Tuning a minibinder against the RGSL domain of Rho guanine nucleotide exchange factor 11

The target is the RGSL domain of human Rho guanine nucleotide exchange factor 11.

Target sequence: ESDIIFQDLEKLKSRPAHLGVFLRYIFSQADPSPLLFYLCAEVYQQASPKDSRSLGKDIWNIFLEKNAPLRVKIPEMLQAEIDSRLRNSEDARGVLCEAQEAAMPEIQEQIHDYRTKRTLGLGSLYGENDLLDLDGDPLRERQVAEKQLAALGDILSKYEEDRSAPMDFALNTYMSHAGIR

Starting binder sequence: SGRSMNRENFLLLKKVLDAMIEDDDKAVEERLKEFLDSIGDPELRELLKSNVKKLYKNMKELGADKEERKEMADQFFEILKERFGGEDVDIDQ

Predicted complex (target, then binder):
Amino acid sequence: ESDIIFQDLEKLKSRPAHLGVFLRYIFSQADPSPLLFYLCAEVYQQASPKDSRSLGKDIWNIFLEKNAPLRVKIPEMLQAEIDSRLRNSEDARGVLCEAQEAAMPEIQEQIHDYRTKRTLGLGSLYGENDLLDLDGDPLRERQVAEKQLAALGDILSKYEEDRSAPMDFALNTYMSHAGIR
Amino acid sequence: SGRSMNRENFLLLKKVLDAMIEDDDKAVEERLKEFLDSIGDPELRELLKSNVKKLYKNMKELGADKEERKEMADQFFEILKERFGGEDVDIDQ
Repeated sequence: ESDIIFQDLEKLKSRPAHLGVFLRYIFSQADPSPLLFYLCAEVYQQASPKDSRSLGKDIWNIFLEKNAPLRVKIPEMLQAEIDSRLRNSEDARGVLCEAQEAAMPEIQEQIHDYRTKRTLGLGSLYGENDLLDLDGDPLRERQVAEKQLAALGDILSKYEEDRSAPMDFALNTYMSHAGIR
Repeated sequence: SGRSMNRENFLLLKKVLDAMIEDDDKAVEERLKEFLDSIGDPELRELLKSNVKKLYKNMKELGADKEERKEMADQFFEILKERFGGEDVDIDQ
């Protein structure tokens, strides 16, 4: 019942195989920055203090500083507050949560755009036929998700390294956290 | 850019879509077979078969009227043309 899963990001996050398909759509047809930022910020929310310092620096450099390769637009005051907290090794979870909320409208629009493509019967272009193999077994879910990650690697190989490397980093950061890698 | 569809493939696809707009099940079936037979690559053929069958099924499940079916067919065609069209494949819609 993929129609329900493709309704919002929380449902997509609960089904790694479906999230993988949506990421194939995003990497092929849309701006990956808002979604990848959101997912990395989620990892930050749950990281140990030690791990969060390194990840916070990576999030800043990849998504938020002026010349970030995957720059996300957020309010300047929020951007400055995040910078301050990360520089001072202060807890940035609250302000990154606000930044996630600022990114959500574009992510929701991208989900809507993908649902339109599904209505046109185009979901198989992004791997939806592989979702037919799912039967509720967690091992099957993982296997199908890993297949989508492999397809994402192929898509990334076609990008220039100054974009593909940060995209790959963000993807692997989330997928390791989610237990898929 | 390994996989592409040529002008003949898109002309045959357009005939399938025209049959869908008219809600003519028999014409869709016949023209789909002809279209798929024109696709040499078996992986591309199976992918396109899945896309085209799902489009028609969705038109019926939504209860789309003729104008809505035309809009769906036009968007479908344009997306496939962008994804699989070779250089300078320009088909009037």

All structures here are computed, so every effect on binding is a prediction rather than a measurement.

What happens with N51P, in the binder's third helix, where asparagine rests against target L122 and hydrogen-bonds to S124 and the backbone of G121? The mutant ranks higher and becomes the working design. Proline gives up those contacts to lie against target L125, and binder L47 loses touch with target S124. A compact, nonpolar ring may suit this leucine-rich surface better than an amide, which is costly to remove from water.

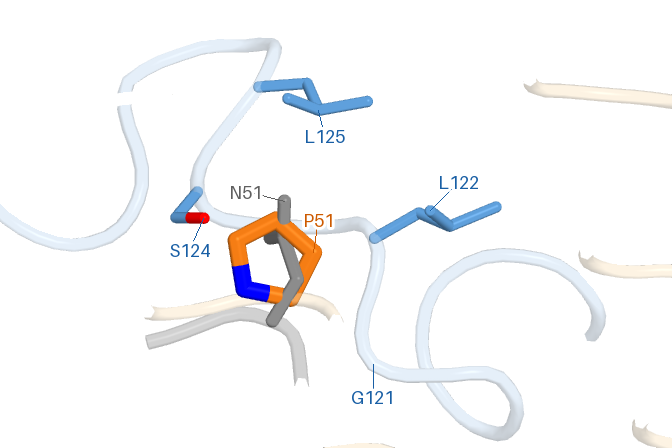
N51P with target G121, L122, S124 and L125, showing the old side chain in gray, the new one in orange and target residues in blue. Throughout, dashed lines are the polar contacts of just the one model drawn; some don't hold up in repeat predictions, and the text doesn't count them.

How do P51Q, K54T, F76L and I79S fare together? Binder P51 touches target L125 and binder K54 touches target G121, while F76 and I79 in the fourth helix meet target L122, with I79 also reaching target K117. This mutant is far less likely to bind, by the model, and is dropped. It finds no reliable placement on the target. Loss of nonpolar packing is a plausible cause, though no single substitution can be blamed.

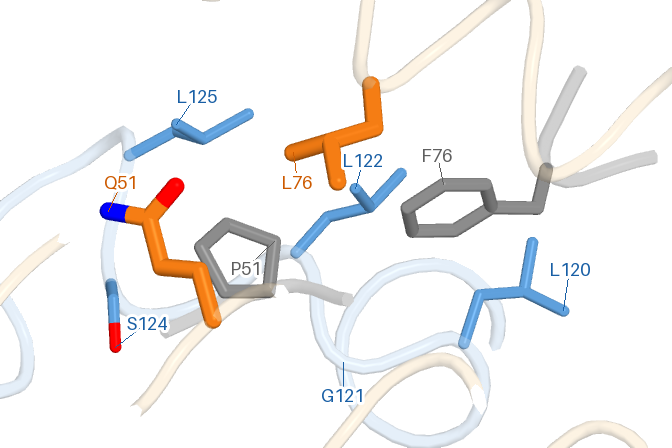
P51Q and F76L with target L120, G121, L122, S124 and L125.

What about S1W, at the binder's first residue, where serine only grazes target K158? The rank is essentially unchanged, and serine stays. Tryptophan makes no lasting contact, probably because this end of the chain lies outside the main interface. Elsewhere, binder N58 gains packing against target T119, and binder Q75 loses it against target L120.

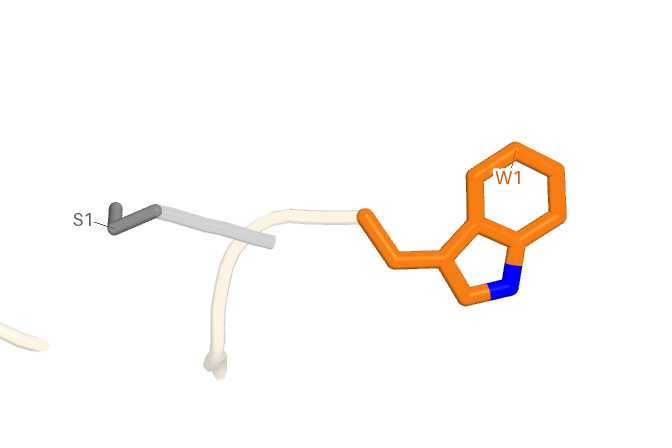
S1W, with the old binder overlaid on the new pose and no target residue near enough to draw.

What follows from E67K and R83Q in the fourth helix, where E67 has no stable target partner and R83 brushes target Q29, L125 and Y126? The predicted effect is slightly positive, and both substitutions are kept. K67 stays off the target, whereas Q83 settles against Q29 and hydrogen-bonds to Y126. The shorter, neutral amide seems the likelier contributor, although this pair cannot separate the two.

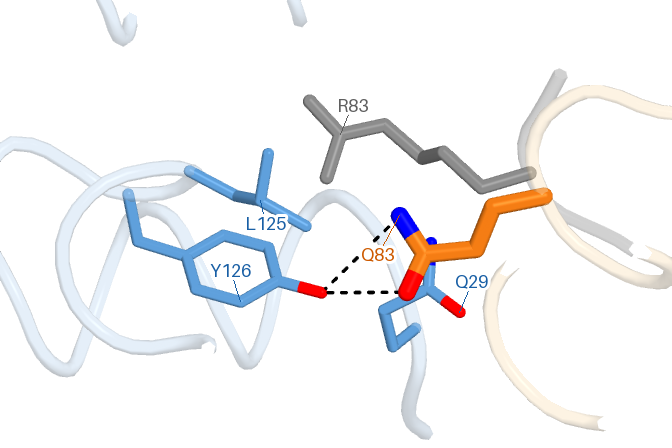
R83Q beside target Q29, L125 and Y126.

Where do L48M, K54A, Q75M and G85A take the design? Binder K54 lies against target G121 and binder Q75 against target L120, while L48 and G85 make no consistent contact. The mutant ranks slightly higher, and all four enter the working design. A54 and M75 keep the same partners, M48 just reaches target L125, and A85 remains unengaged. Nonpolar side chains may match glycine and leucine better, but the credit belongs to the group.

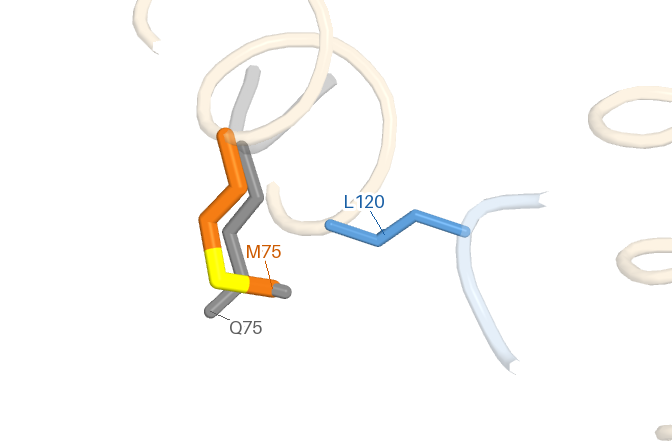
Q75M beside target L120.

Suppose R45K, S50E, M75K and I79S come next: what is the result? R45 has no regular partner, S50 hydrogen-bonds to target N129, M75 covers target L120, and I79 meets target K117 and L122. The predicted effect is about neutral, and none is kept. K45 stays free, E50 leans on target S124, K75 still covers L120, and S79 hydrogen-bonds to K117. Binder Q83 also gains packing on target Y126. These new interactions may offset those lost, and I79S is evidently tolerable in this company.

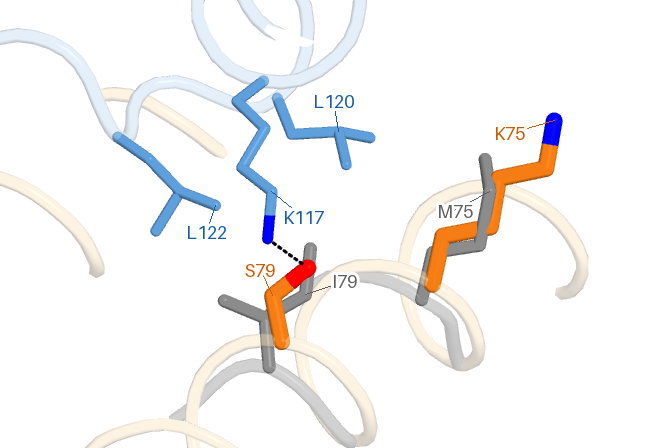
I79S and M75K with target K117, L120 and L122.

How does the design respond to S50N, P51N, E61R and Q83H? S50 bonds to target N129, P51 sits on target L125, and E61 has no steady partner. In the current working design, Q83 rests on target Q29 and hydrogen-bonds to both Q29 and Y126. The combination is predicted to diminish binding greatly and is set aside. N50 touches N129 without the bond, N51 touches L125 and bonds to target S124, and R61 stays free. H83 retains glutamine's bonds and adds packing. The contacts do not explain so large a fall, though undoing the earlier proline substitution is a reasonable suspect.

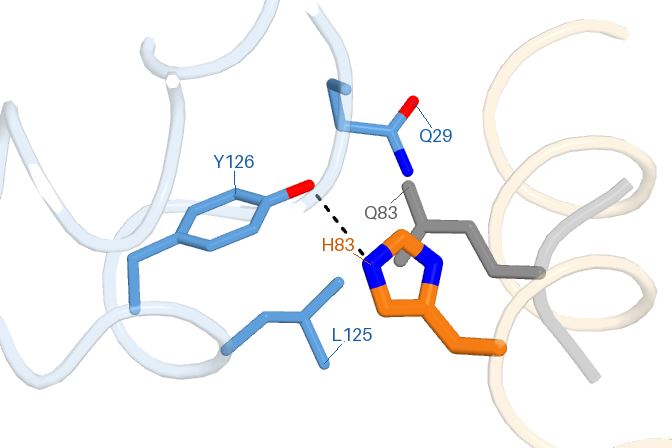
Q83H with target Q29, L125 and Y126.

What if S50N is paired with Q83R, replacing the serine bonded to target N129 and the glutamine bonded to target Q29 and Y126? The mutant probably ranks lower and is not adopted. Both new side chains merely skim the target, and binder R3 comes close to target K158, another positive charge. Lost hydrogen bonds and charge repulsion could each contribute.

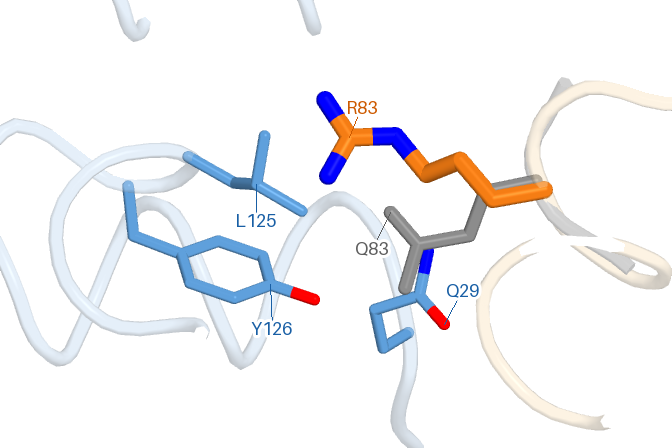
Q83R near target Q29, L125 and Y126.

What comes of R3F, A54E, E61R and M75Q, given that R3 and E61 lack stable contacts, A54 meets target G121 and M75 meets target L120? By the model, binding is about as likely as before, so the working design stands. F3 and R61 remain unengaged, while E54 and Q75 preserve the existing contacts. Positions 54 and 75 appear to accept polar side chains, perhaps because their tips can stay in water.

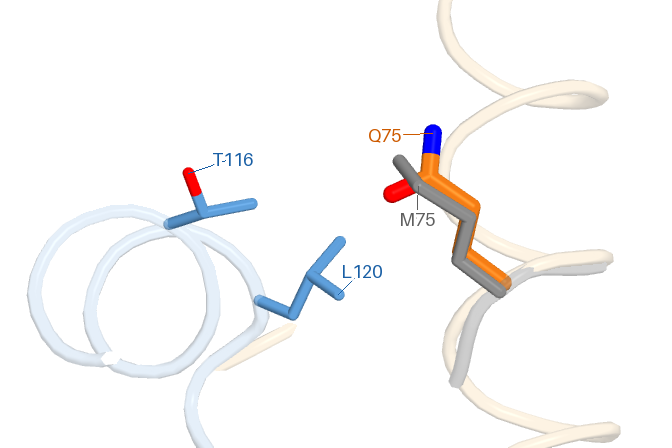
M75Q with target T116 and L120.

And P51N with Q83H alone, changing the proline on target L125 and the glutamine bonded to target Q29 and Y126? The predicted effect is negative, and the pair is discarded. N51 hydrogen-bonds to target S124 and the G121 backbone and touches L122 and L125, while H83 keeps the bonds to Q29 and Y126. Added contacts clearly do not guarantee a higher rank. The result fits a preference for proline at 51, though histidine may share the cost.

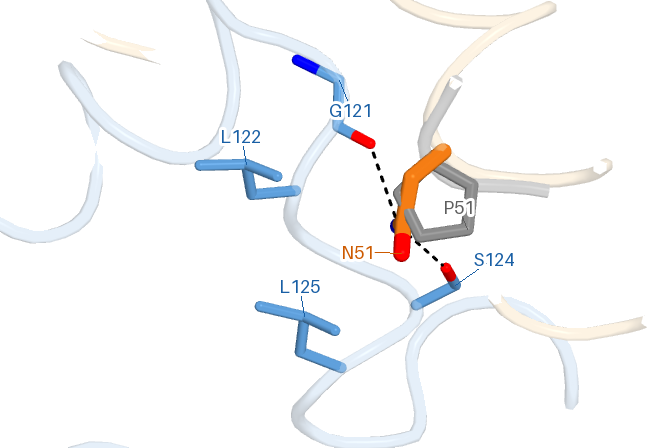
P51N among target G121, L122, S124 and L125.

What do S50N and A54K do, where serine bonds to target N129 and alanine lies against target G121? The mutant ranks about level with the working design and is not carried forward. K54 keeps the G121 contact, while N50 only brushes target G121, S124 and N129. The bond to N129 thus looks dispensable, which points toward Q83R as the source of the probable decline when it accompanied S50N.

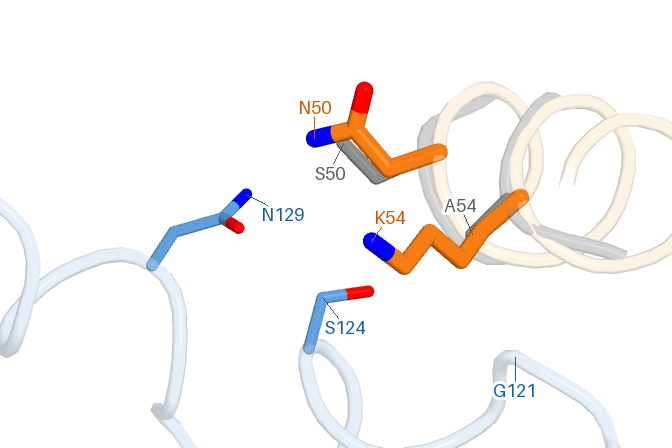
S50N and A54K with target G121, S124 and N129.

Which way does the ranking go with A54G and Q83Y, replacing the methyl group against target G121 and the amide bonded to target Q29 and Y126? This mutant ranks lower and is left behind. G54 hardly reaches G121, and Y83 lies against Q29, L125 and Y126 without glutamine's hydrogen bonds. Among other shifts, binder F84 loses target L125 and binder S50 loses its bond to target N129. The bulky ring may displace its neighbors, and glycine may loosen the third helix.

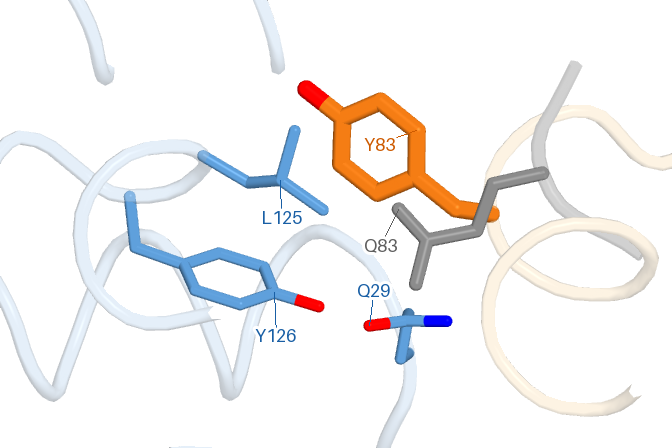
Q83Y with target Q29, L125 and Y126.

What if Q83Y, again replacing the amide bonded to target Q29 and Y126, comes with N58W, where asparagine hydrogen-bonds to the backbone of target R118 and T119? The predicted effect is strongly negative, and neither is kept. W58 only grazes target R118 through G121. Although Y83 packs as before and bonds to the target L125 backbone, binder S50, A54 and L55 lose their respective contacts with target N129, G121 and L120. Tryptophan probably cannot match the small amide's close fit to the backbone, though it is never tested alone.

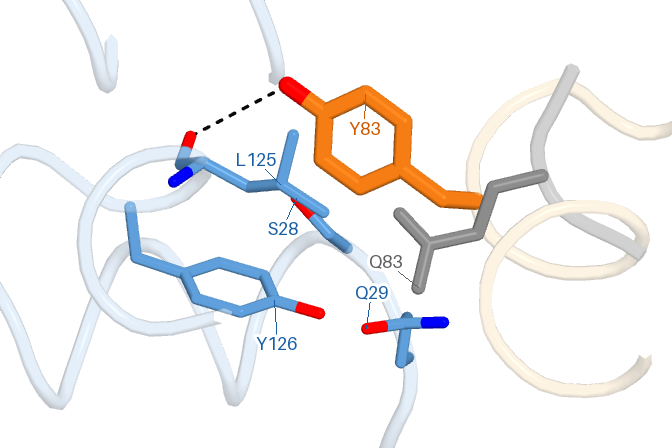
Q83Y with target S28, Q29, L125 and Y126.

How do M72G and F76M play out in the fourth helix, where M72 lies on target L120 and F76 on target L122? The mutant ranks far lower and is rejected. No dependable bound arrangement emerges, so there are no new contacts to read. Removing one side chain and trading an aromatic ring for a flexible chain likely uncovers both leucines, and glycine may also destabilize the helix.

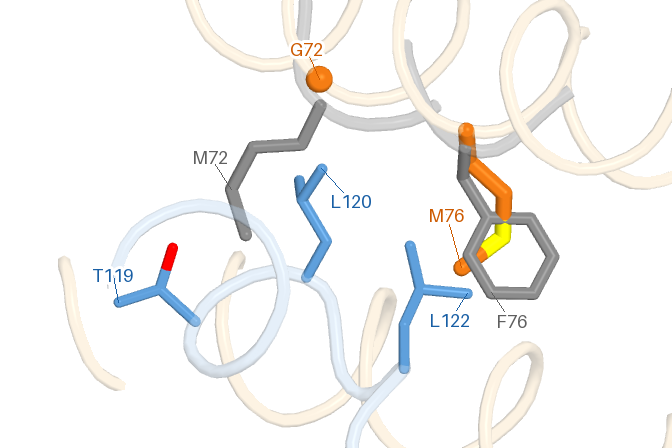
F76M and M72G with target T119, L120 and L122.

What is the effect of N9Q and Q83E, when N9 in the first helix has no lasting target contact and Q83 bonds to target Q29 and Y126? The pair is predicted to diminish binding and is not retained. Q9 stays unengaged. E83 keeps a bond to Q29 but loses its packing there and the bond to Y126, and binder S50 loses its bond to target N129. Glutamate has nearly glutamine's shape, so its charge and inability to donate a hydrogen bond are the likely trouble.

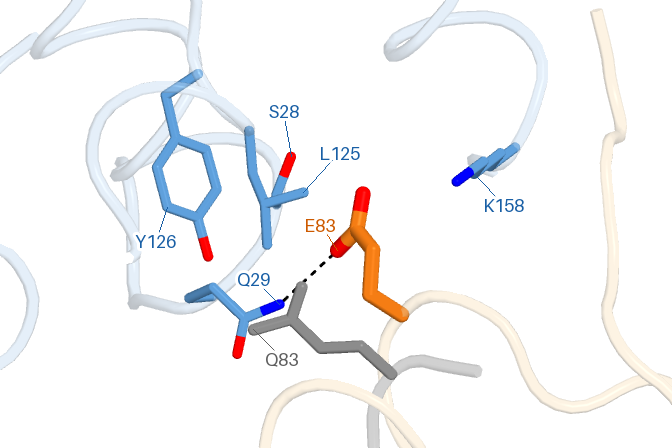
Q83E with target S28, Q29, L125, Y126 and K158.

What about P51M and M72I, which exchange the nonpolar residues on target L125 and L120 for other nonpolar ones? By the model, this mutant is less likely to bind, and the working design is unchanged. M51 shifts to target G121 and L122, and I72 scarcely reaches L120. Binder Q83 gains target L125 but loses its packing on Q29 and its bond to Y126. Shape seems to matter as well as hydrophobicity: methionine may be too long at 51, and isoleucine too short at 72.

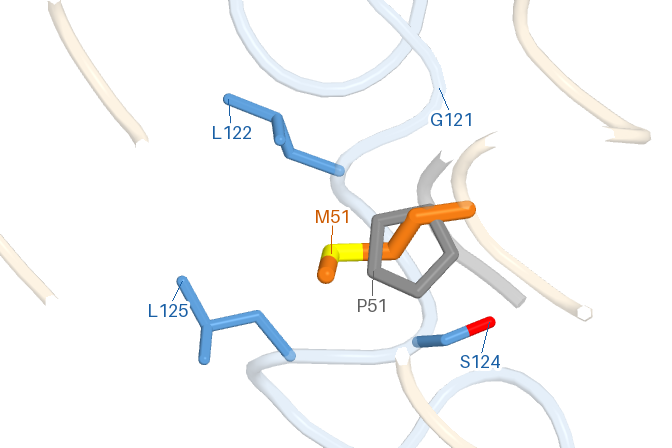
P51M with target G121, L122, S124 and L125.

How do L47M and P51H fare, at two positions that both rest on target L125? They are predicted to diminish binding sharply and are not kept. M47 makes only glancing contact with L125. H51 touches target L122, S124 and L125 and hydrogen-bonds to S124 and the G121 backbone. Meanwhile, binder S50 loses its bond to target N129, and binder Q83 loses its packing on target Q29 and its bond to Y126. Accommodating histidine may pull the rest of the interface out of alignment.

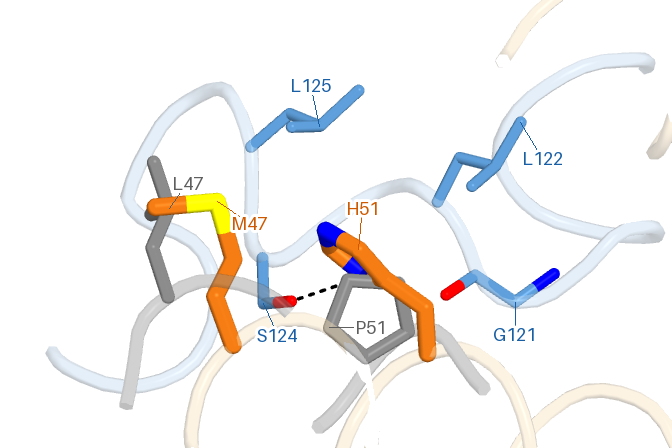
P51H and L47M with target G121, L122, S124 and L125.

The best design overall carries L48M, N51P, K54A, E67K, Q75M, R83Q and G85A. It ranks far higher than the start, and its interface is predicted with confidence.

Final binder sequence: SGRSMNRENFLLLKKVLDAMIEDDDKAVEERLKEFLDSIGDPELRELMKSPVKALYKNMKELGADKKERKEMADMFFEILKEQFAGEDVDIDQ

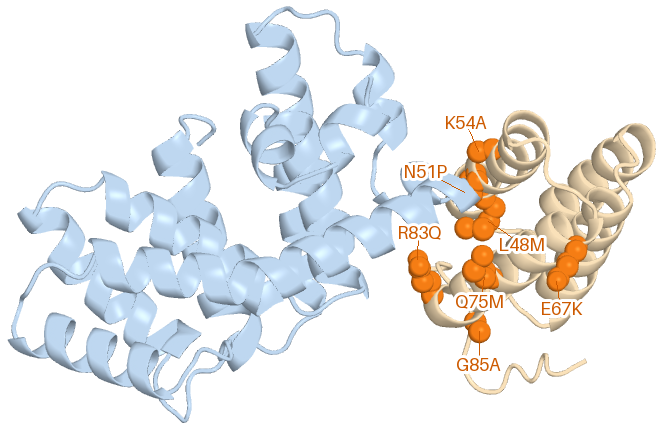
The final complex, with the target in pale blue, the binder in pale orange and side chains that differ from the start as orange spheres.

So what does this target want from a binder? The predictions favor a nonpolar face, built from the third and fourth helices, over the target's leucines. Binder L55, M72 and M75 cover target L120, binder F76 and I79 cover target L122, and binder L47, P51 and F84 cover target L125. Compact proline at 51 has the clearest support, since it raises the rank on its own, and every mutant that replaces it ranks lower.

Around that face, the predictions favor neutral amides: asparagine at binder position 58 for the backbone of target R118 and T119, and glutamine at 83 for target Q29 and Y126. Binder positions 50, 54 and 75 are more forgiving, and 79 accepts serine in one combination.

The cautions come from combined substitutions, so individual blame is uncertain. The predictions disfavor polar or longer side chains at 51, charged or aromatic ones at 83, tryptophan at 58, glycine at 54, and trimming M72 or F76. Overall, they favor a close fit over the leucines with well-placed amides, even when another design offers more hydrogen bonds.